A phenylalanine on a short strand marks the middle of this site, beside a second phenylalanine and flanked by loops. The target is a bacterial peptidase A2 domain-containing protein, and the 93-residue minibinder meets it with its third and fourth helices.

Target: MQIELEAPPATASRVFAEPPVWQAMLDRHCELFTEMIPGSAVGFVPRTGSGIQPGKHVAGLVDSGSDVAMMRWMADGSGMVASVEPYPGFQGARVDLLFVADDVALAVMHASLDGDTLSSIKRLIRQGNIMFFVLRTKFELQDAGYEEFLDTLGLAFLGACR

Starting binder: DDDDDDDDDFKEIIEEIIEILEEMVESKDDSEEAKRKKKEVRKLLEKLLKKKKLSWPFEVNVNVMLEQLALNDIEILLFNLELFLEVYGDDSQ

Co-folded model of the target and the binder:
């Protein structure tokens, strides 16, 4: 019986580094996530393949498009758990924040996974290499315990001290 | 100078949208005034798309905001705009 035929395809479909590598990074920052309500989630999708093009159409991001992958960070009460799944579309993603990363952002994030990944994400957001979309209200995010995480990414709550 | 008007005008338009959305959230009315405010917000968002060709990330965001407005997700849209202004409105002067 030959099982070498089961060799996985080349990594052409892999957009994100392996989840255990992301998980190691998230575990180093678990203090940001332990206060989050379990089920709280953020998603990352690549810009390439998302259907986003110059112009007015965002259909690929809004609808479940072709074979776009999404990396999910989901709170479980003790931290964030990283996973990769097919992107089900804007409404079906069931995330509180959605990040869309271009090829530069993906490369920079992956190069920083054993170091200061969150600082890199903050910089990439300011530079426009990562777009972000807020899918919950300020109070929902505040109540879910997002404040310290968002502050780390440079997305501080204005007026949060009320 | 006027050459940098697009950035200032851009910020002024966003701040105007935020003020209108804050009023809509406080009133919580489905009155004719609320409908007029939604039309004004839509017009201002469309003005952002026309005033100066936005960078690609800004253009995508504005189109998503138009979708959020159409879905009547006013509080989500307001917070999205507040964060958007914070990230891109605090450009080094």
């Amino acid at each position: 019986m030959q099982i070498e035929l089961e060799a996985p395809p080349a990594t052409a479909s892999r957009v994100f580094a392996e989840p255990p590598v992301w998980q190691a990074m998230l575990d180093r920052h678990c203090e940001l996530f332990t206060e989050m309500i379990p089920g709280s989630a953020v998603g990352f999708v690549p810009r390439t393949g998302s259907g986003i093009q110059p112009g007015k159409h965002v259909a690929g991001l809004v609808d479940s498009g072709s074979d776009v992958a999404m990396m999910r960070w989901m709170a479980d009460g003790s931290g964030m758990v990283a996973s990769v799944e097919p992107y089900p579309g804007f409404q079906g993603a069931r995330v509180d924040l959605l990040f869309v990363a271009d090829d530069v952002a993906l490369a920079v994030m992956h190069a920083s996974l054993d170091g200061d990944t969150l600082s890199s994400i903050k910089r990439l957001i300011r530079q426009g290499n990562i777009m972000f979309f807020v899918l919950r209200t300020k109070f929902e995010l505040q109540d879910a315990g997002y404040e310290e995480f968002l502050d780390t990414l440079g997305l501080a709550f204005l007026g949060a001290c009320r | 100078d006027d050459d940098d008007d697009d950035d200032d005008d851009f910020k002024e338009i966003i701040e105007e949208i935020i003020e209108i959305l804050e009023e809509m959230v406080e009133s919580k009315d489905d009155s004719e005034e609320a409908k007029r405010k939604k039309k004004e917000v839509r017009k201002l968002l469309e003005k952002l798309l026309k005033k100066k060709k936005l960078s690609w990330p800004f253009e995508v965001n504005v189109n998503v905001m138009l979708e959020q407005l159409a879905l009547n997700d006013i509080e989500i849209l307001l917070f999205n705009l507040e964060l958007f202004l914070e990230v891109y409105g605090d450009d080094s002067q």

Every structure and binding outcome here is a computer prediction, with nothing measured. Edits are always to the binder, and each round begins from the running best.

Q: In helix 4, Asn80 rests against target Val134, and Glu82 forms a salt bridge with target Lys138. What does Asn80→Thr + Glu82→Met do?

A: Predicted affinity falls steeply, and the variant cannot be placed reliably. Methionine cannot keep the salt bridge, and branched threonine suits helices poorly, so either edit could be responsible.

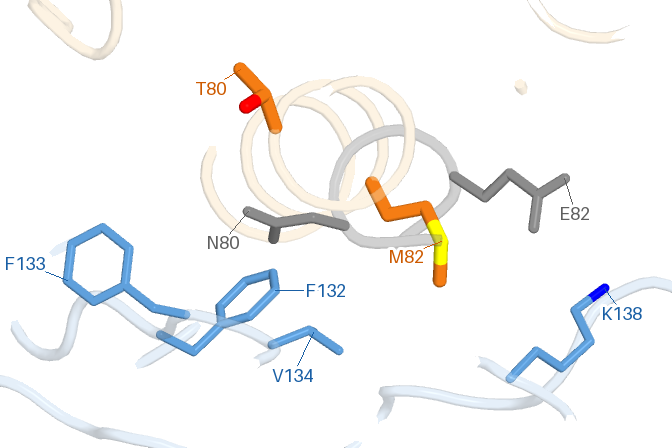
Asn80→Thr + Glu82→Met laid onto the earlier pose, with old side chains gray, new ones orange, and target Val134, Lys138 and neighbours blue. The close-ups each come from a single predicted structure, whose polar contacts are dashed; only those that persist from model to model count as bonds in the text.

Q: Binder Phe79 lies among target Val134, Lys138, Leu141 and Phe157, while Leu83 meets target Phe132 and Leu155. How does Phe79→Trp + Leu83→Phe fare?

A: Predicted affinity falls, and the binding arrangement becomes uncertain. Both replacements are hydrophobic but larger, which suggests limited room in this patch.

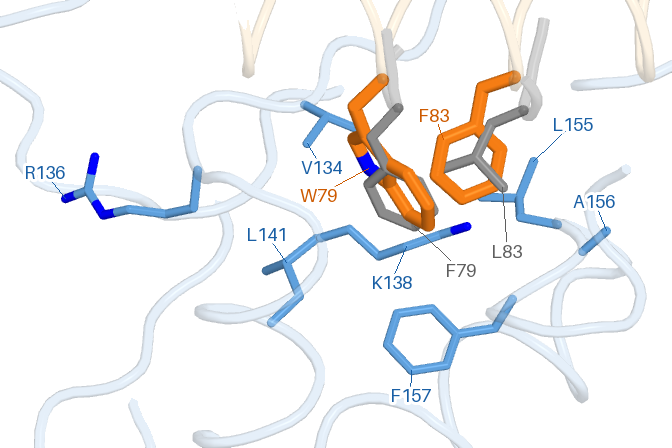
Phe79→Trp + Leu83→Phe near target Val134, Leu141, Leu155 and Phe157.

Q: Binder Ile76 lies along target Leu135, Arg136 and Thr137. What follows from Ile76→Phe + Leu83→Lys, which also replaces the leucine facing target Phe132 and Leu155?

A: Again predicted affinity falls, with no dependable placement. The ring may crowd the target loop, or lysine may bring charge into a greasy patch.

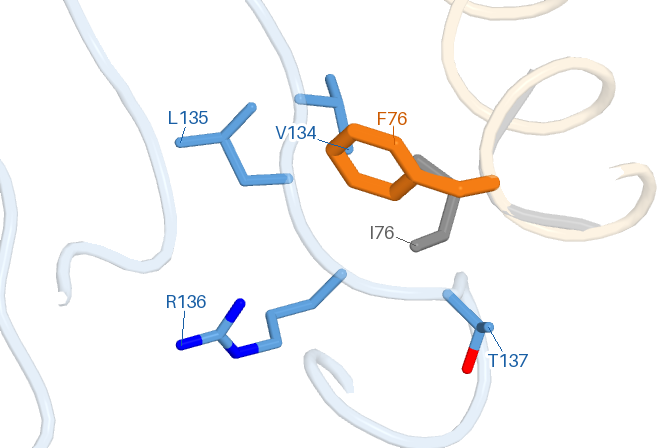
Ile76→Phe laid onto the earlier pose, beside target Leu135, Arg136 and Thr137.

Q: In helix 3, Val64 touches target Phe90 and Phe133. What about Val64→Met?

A: Predicted affinity holds about level, so the starting design stays. Methionine keeps both partners and reaches target Val58, but the extra contact brings no evident benefit.

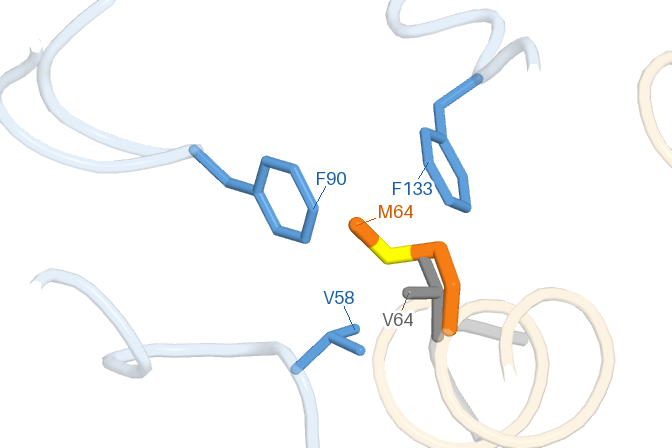
Val64→Met with target Val58, Phe90 and Phe133.

Q: On the same helix, Asn61 meets target Phe133 and Asn63 meets target Val58. What comes of Asn61→Met + Asn63→Ser?

A: Predicted affinity rises, making this the running best. Both positions keep their partners. Methionine plausibly suits an aromatic ring better than a polar amide does, and small serine may fit the loop more easily, but their effects cannot be separated.

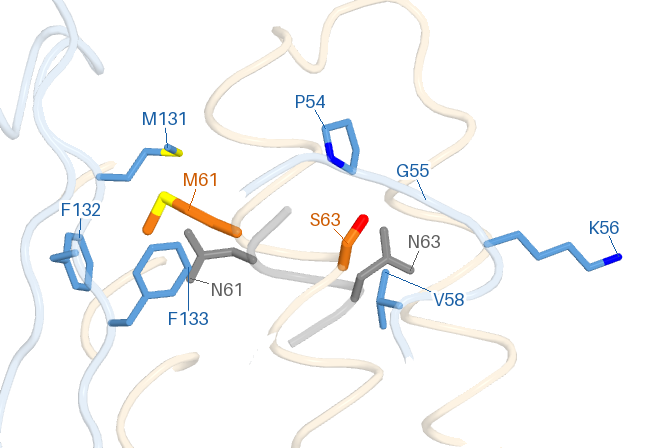
Asn61→Met + Asn63→Ser near target Val58, Met131 and Phe133.

Q: Ser92, in the binder's tail, has no lasting contact with the target. What does Ser92→Asp do?

A: Predicted affinity rises, and the edit is kept. Aspartate finds no stable partner either. Elsewhere, binder Val87 gains a backbone hydrogen bond with target Arg126, and binder Glu59 leaves target Pro54. The contacts offer no direct explanation.

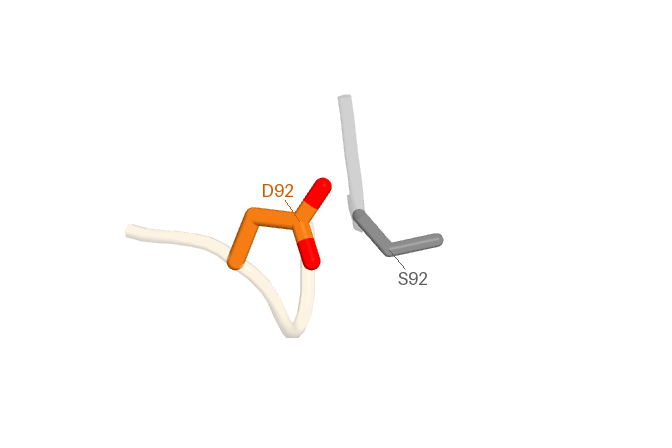
Ser92→Asp, with the old binder laid onto the new pose and no target residue close enough to draw.

Q: Glu59 in helix 3 now lacks a regular partner. What happens when Glu59→Lys reverses its charge?

A: The running best changes again as predicted affinity rises. Lysine settles against target Pro54, as do binder Val60 and Ser63, although some packing on target Ile52 and Arg126 is lost. Its long hydrocarbon stem may help seat the helix against the proline.

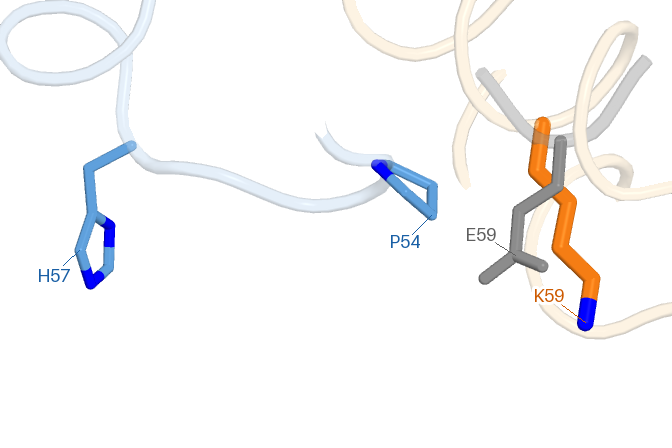
Glu59→Lys beside target Pro54 and His57.

Q: In helix 4, Glu82 now leans on target Ala160, and Phe84 only grazes target Phe132. How does Glu82→Asn + Phe84→Leu turn out?

A: There is a large fall in predicted affinity. Asparagine holds no partner, while leucine still skims Phe132. Losing the acid that earlier paired with target Lys138 may matter, though neither edit is isolated.

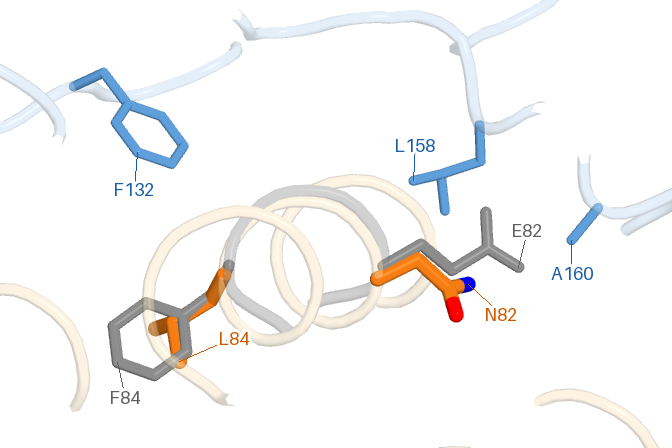
Glu82→Asn + Phe84→Leu with target Phe132, Leu158 and Ala160.

Q: Binder Val60 nestles among target Gln53, Pro54, Met131 and Phe133. What is the effect of Val60→Ala?

A: Predicted affinity falls. Alanine reaches only Met131, and binder Lys59 and Ser63 lose touch with target Pro54. Valine's branches probably fill a hollow and steady the neighbouring contacts.

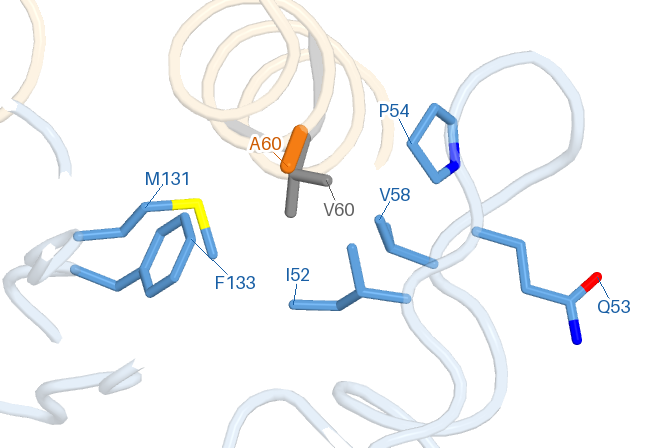
Val60→Ala among target Gln53, Pro54, Met131 and Phe133.

Q: Binder Glu75 touches target Thr137. Farther along helix 4, Tyr88 hydrogen-bonds to the backbone of target Ile125 and lies against Arg126 and Phe132. What does Glu75→Lys + Tyr88→Arg bring?

A: It brings a fall in predicted affinity. Lysine retains Thr137, but arginine keeps none of tyrosine's contacts, making it the likelier, though unproven, cause.

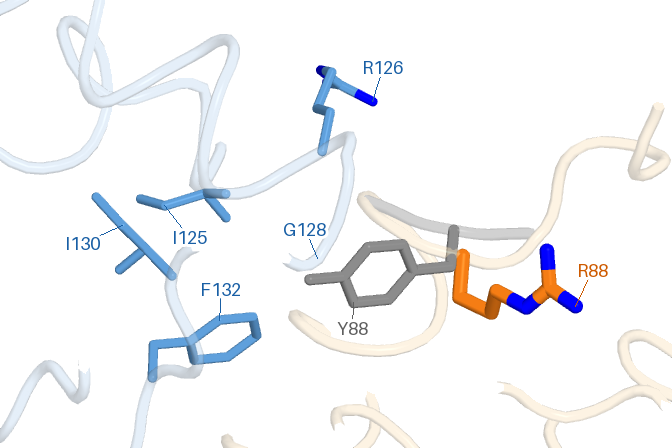
Tyr88→Arg near target Ile125, Arg126 and Phe132.

Q: Binder Ser63 touches target Pro54 and hydrogen-bonds to the Gly55 backbone, while binder Phe79 occupies the patch around target Leu141. What about Ser63→Tyr + Phe79→Tyr?

A: Predicted affinity falls. Tyr63 touches Gly55 without the hydrogen bond, and Tyr79 loses target Phe157 and Ala160. Bulk beside the loop or a hydroxyl in a hydrophobic patch could each be costly.

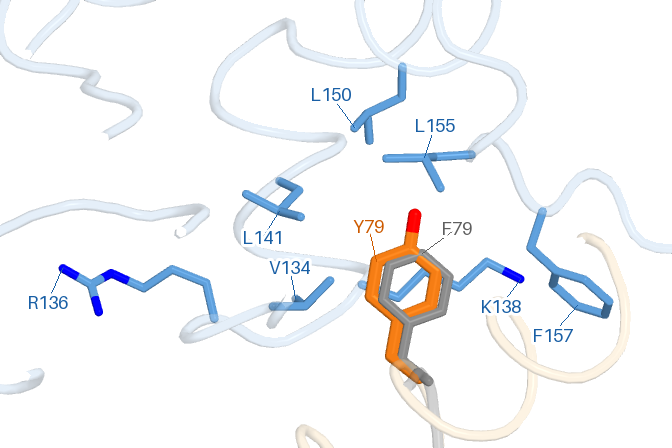
Phe79→Tyr with target Val134, Lys138, Leu141 and Phe157.

Q: Binder Val60 spans the target's Pro54 loop and central strand, and binder Tyr88 bonds to target Ile125. Where does Val60→Ser + Tyr88→Phe lead?

A: Predicted affinity falls sharply. Serine retains only target Met131. Phenylalanine still meets target Arg126 but loses Phe132 and, lacking a hydroxyl, the hydrogen bond. Both helices probably lose some grip.

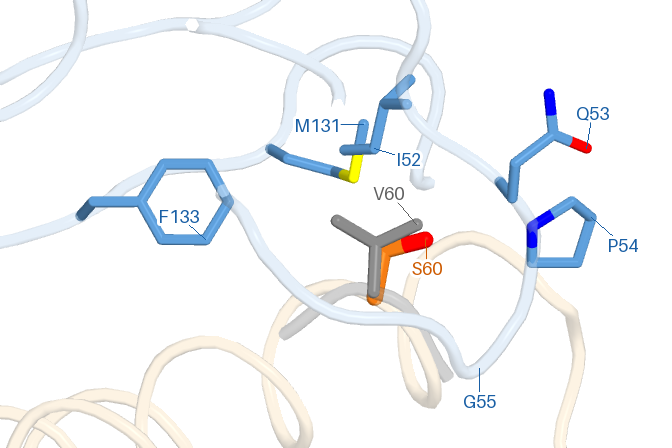
Val60→Ser near target Pro54, Met131 and Phe133.

Q: Binder Lys59 rests on target Pro54, while the terminal Gln93 has no settled partner. How does Lys59→Pro + Gln93→Glu fare?

A: Predicted affinity falls a long way. Neither new residue holds the target, and binder Trp56 and Ser63 also lose Pro54. Proline, lacking a backbone NH, may distort helix 3, though the tail edit could contribute.

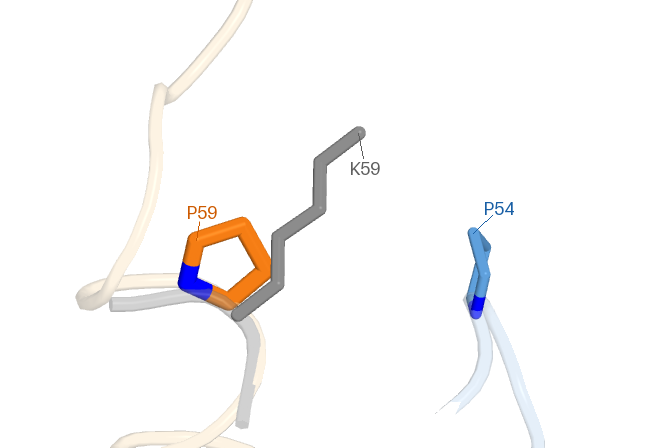
Lys59→Pro beside target Pro54.

Q: Trp56 in helix 3 covers target Arg47, Ile52, Pro54 and Met131, and binder Tyr88 still bonds to target Ile125. What follows from Trp56→Glu + Tyr88→Phe?

A: A steep fall in predicted affinity follows. Glutamate touches only target Pro54, and phenylalanine only target Arg126. An acid is probably a poor substitute for a broad ring here, and the missing hydrogen bond may add to the cost.

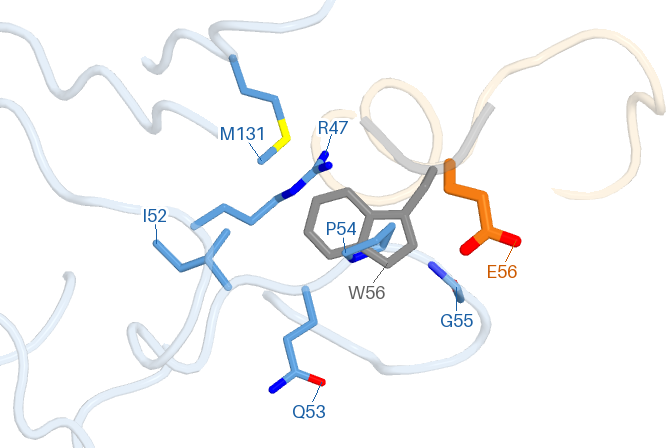
Trp56→Glu with target Arg47, Ile52, Pro54 and Met131.

Q: Glu67 in helix 3 just brushes target Val58 and Leu61. What does Glu67→Lys do?

A: Predicted affinity is essentially unchanged, so glutamate stays. Lysine reaches target Val62 and forms a salt bridge with target Asp63, perhaps gaining only enough to repay the cost of shedding water.

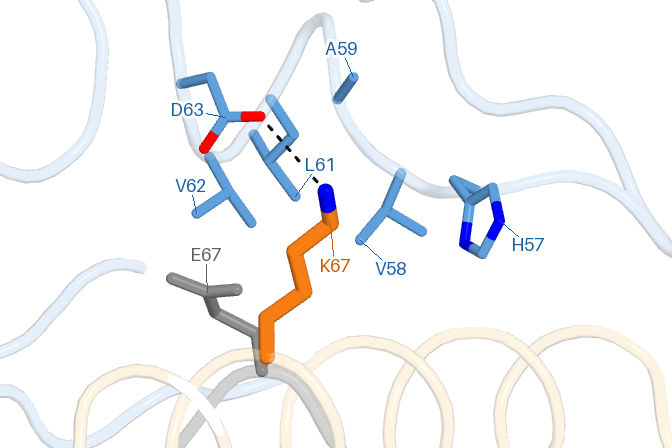
Glu67→Lys near target Val58, Leu61, Val62 and Asp63.

Q: With binder Lys59 against target Pro54 and binder Phe84 at the edge of target Phe132, what comes of Lys59→Tyr + Phe84→Leu?

A: Predicted affinity falls heavily. Tyrosine meets target Gly55 instead, and binder Val60 and Ser63 lose Pro54, suggesting a disturbed fit. Leucine still grazes Phe132, but it has now appeared in two large falls and cannot be assumed harmless.

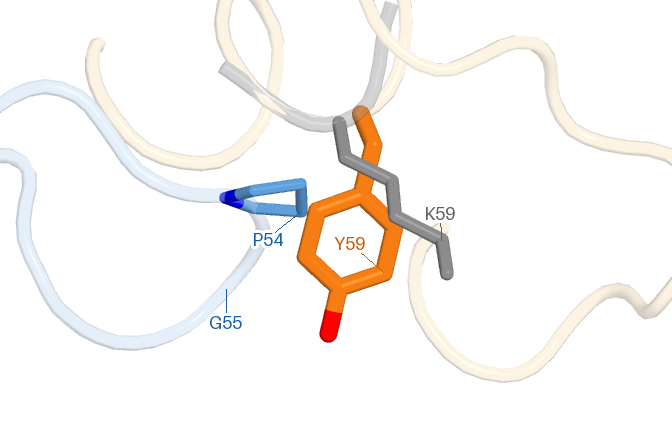
Lys59→Tyr beside target Pro54 and Gly55.

Q: Binder Trp56 still covers target Arg47, Ile52, Pro54 and Met131, and the tail's Gln93 remains free. What is the effect of Trp56→Tyr + Gln93→Asn?

A: Predicted affinity rises, and both edits are kept. Tyrosine retains just Arg47 and Pro54, and asparagine has no regular partner. A smaller aromatic ring seems sufficient, but the contacts do not explain the gain.

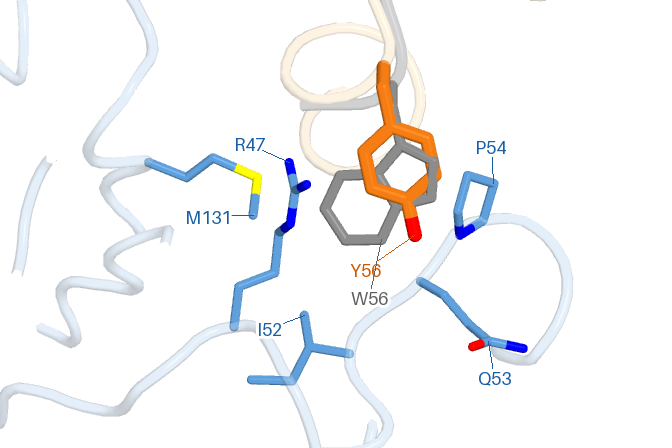
Trp56→Tyr with target Arg47, Ile52, Pro54 and Met131.

This design is the best overall, with predicted affinity far above the start. It carries Trp56→Tyr + Glu59→Lys + Asn61→Met + Asn63→Ser + Ser92→Asp + Gln93→Asn.

Final binder: DDDDDDDDDFKEIIEEIIEILEEMVESKDDSEEAKRKKKEVRKLLEKLLKKKKLSYPFKVMVSVMLEQLALNDIEILLFNLELFLEVYGDDDN

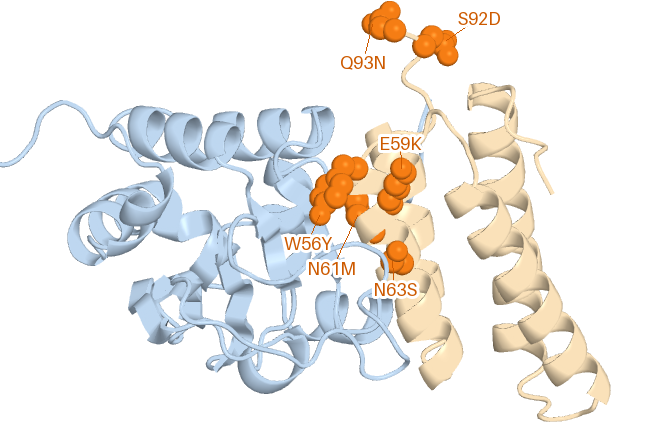
The final complex, with the target pale blue, the binder pale orange and side chains that differ from the start as orange spheres.

On helix 3, the predictions favor an aromatic ring at 56, lysine at 59 and valine at 60, gathered around target Pro54. They also favor methionine at 61, against the target strand, together with a small serine at 63. Either valine or methionine serves at 64.

On helix 4, they favor the original residues, although the evidence comes from paired edits. Ile76, Phe79 and Leu83 supply hydrophobic packing, Asn80 and Tyr88 hydrogen-bond to the target backbone, and Glu82 pairs with target Lys138. Binder Phe84 seems worth keeping despite its light contact, and aspartate is preferred at 92 for unclear reasons.

The predictions argue against shrinking binder Val60 and, less directly, against an acid at 56, proline or tyrosine at 59, added bulk or charge in the hydrophobic face of helix 4, and removing the hydroxyl of Tyr88.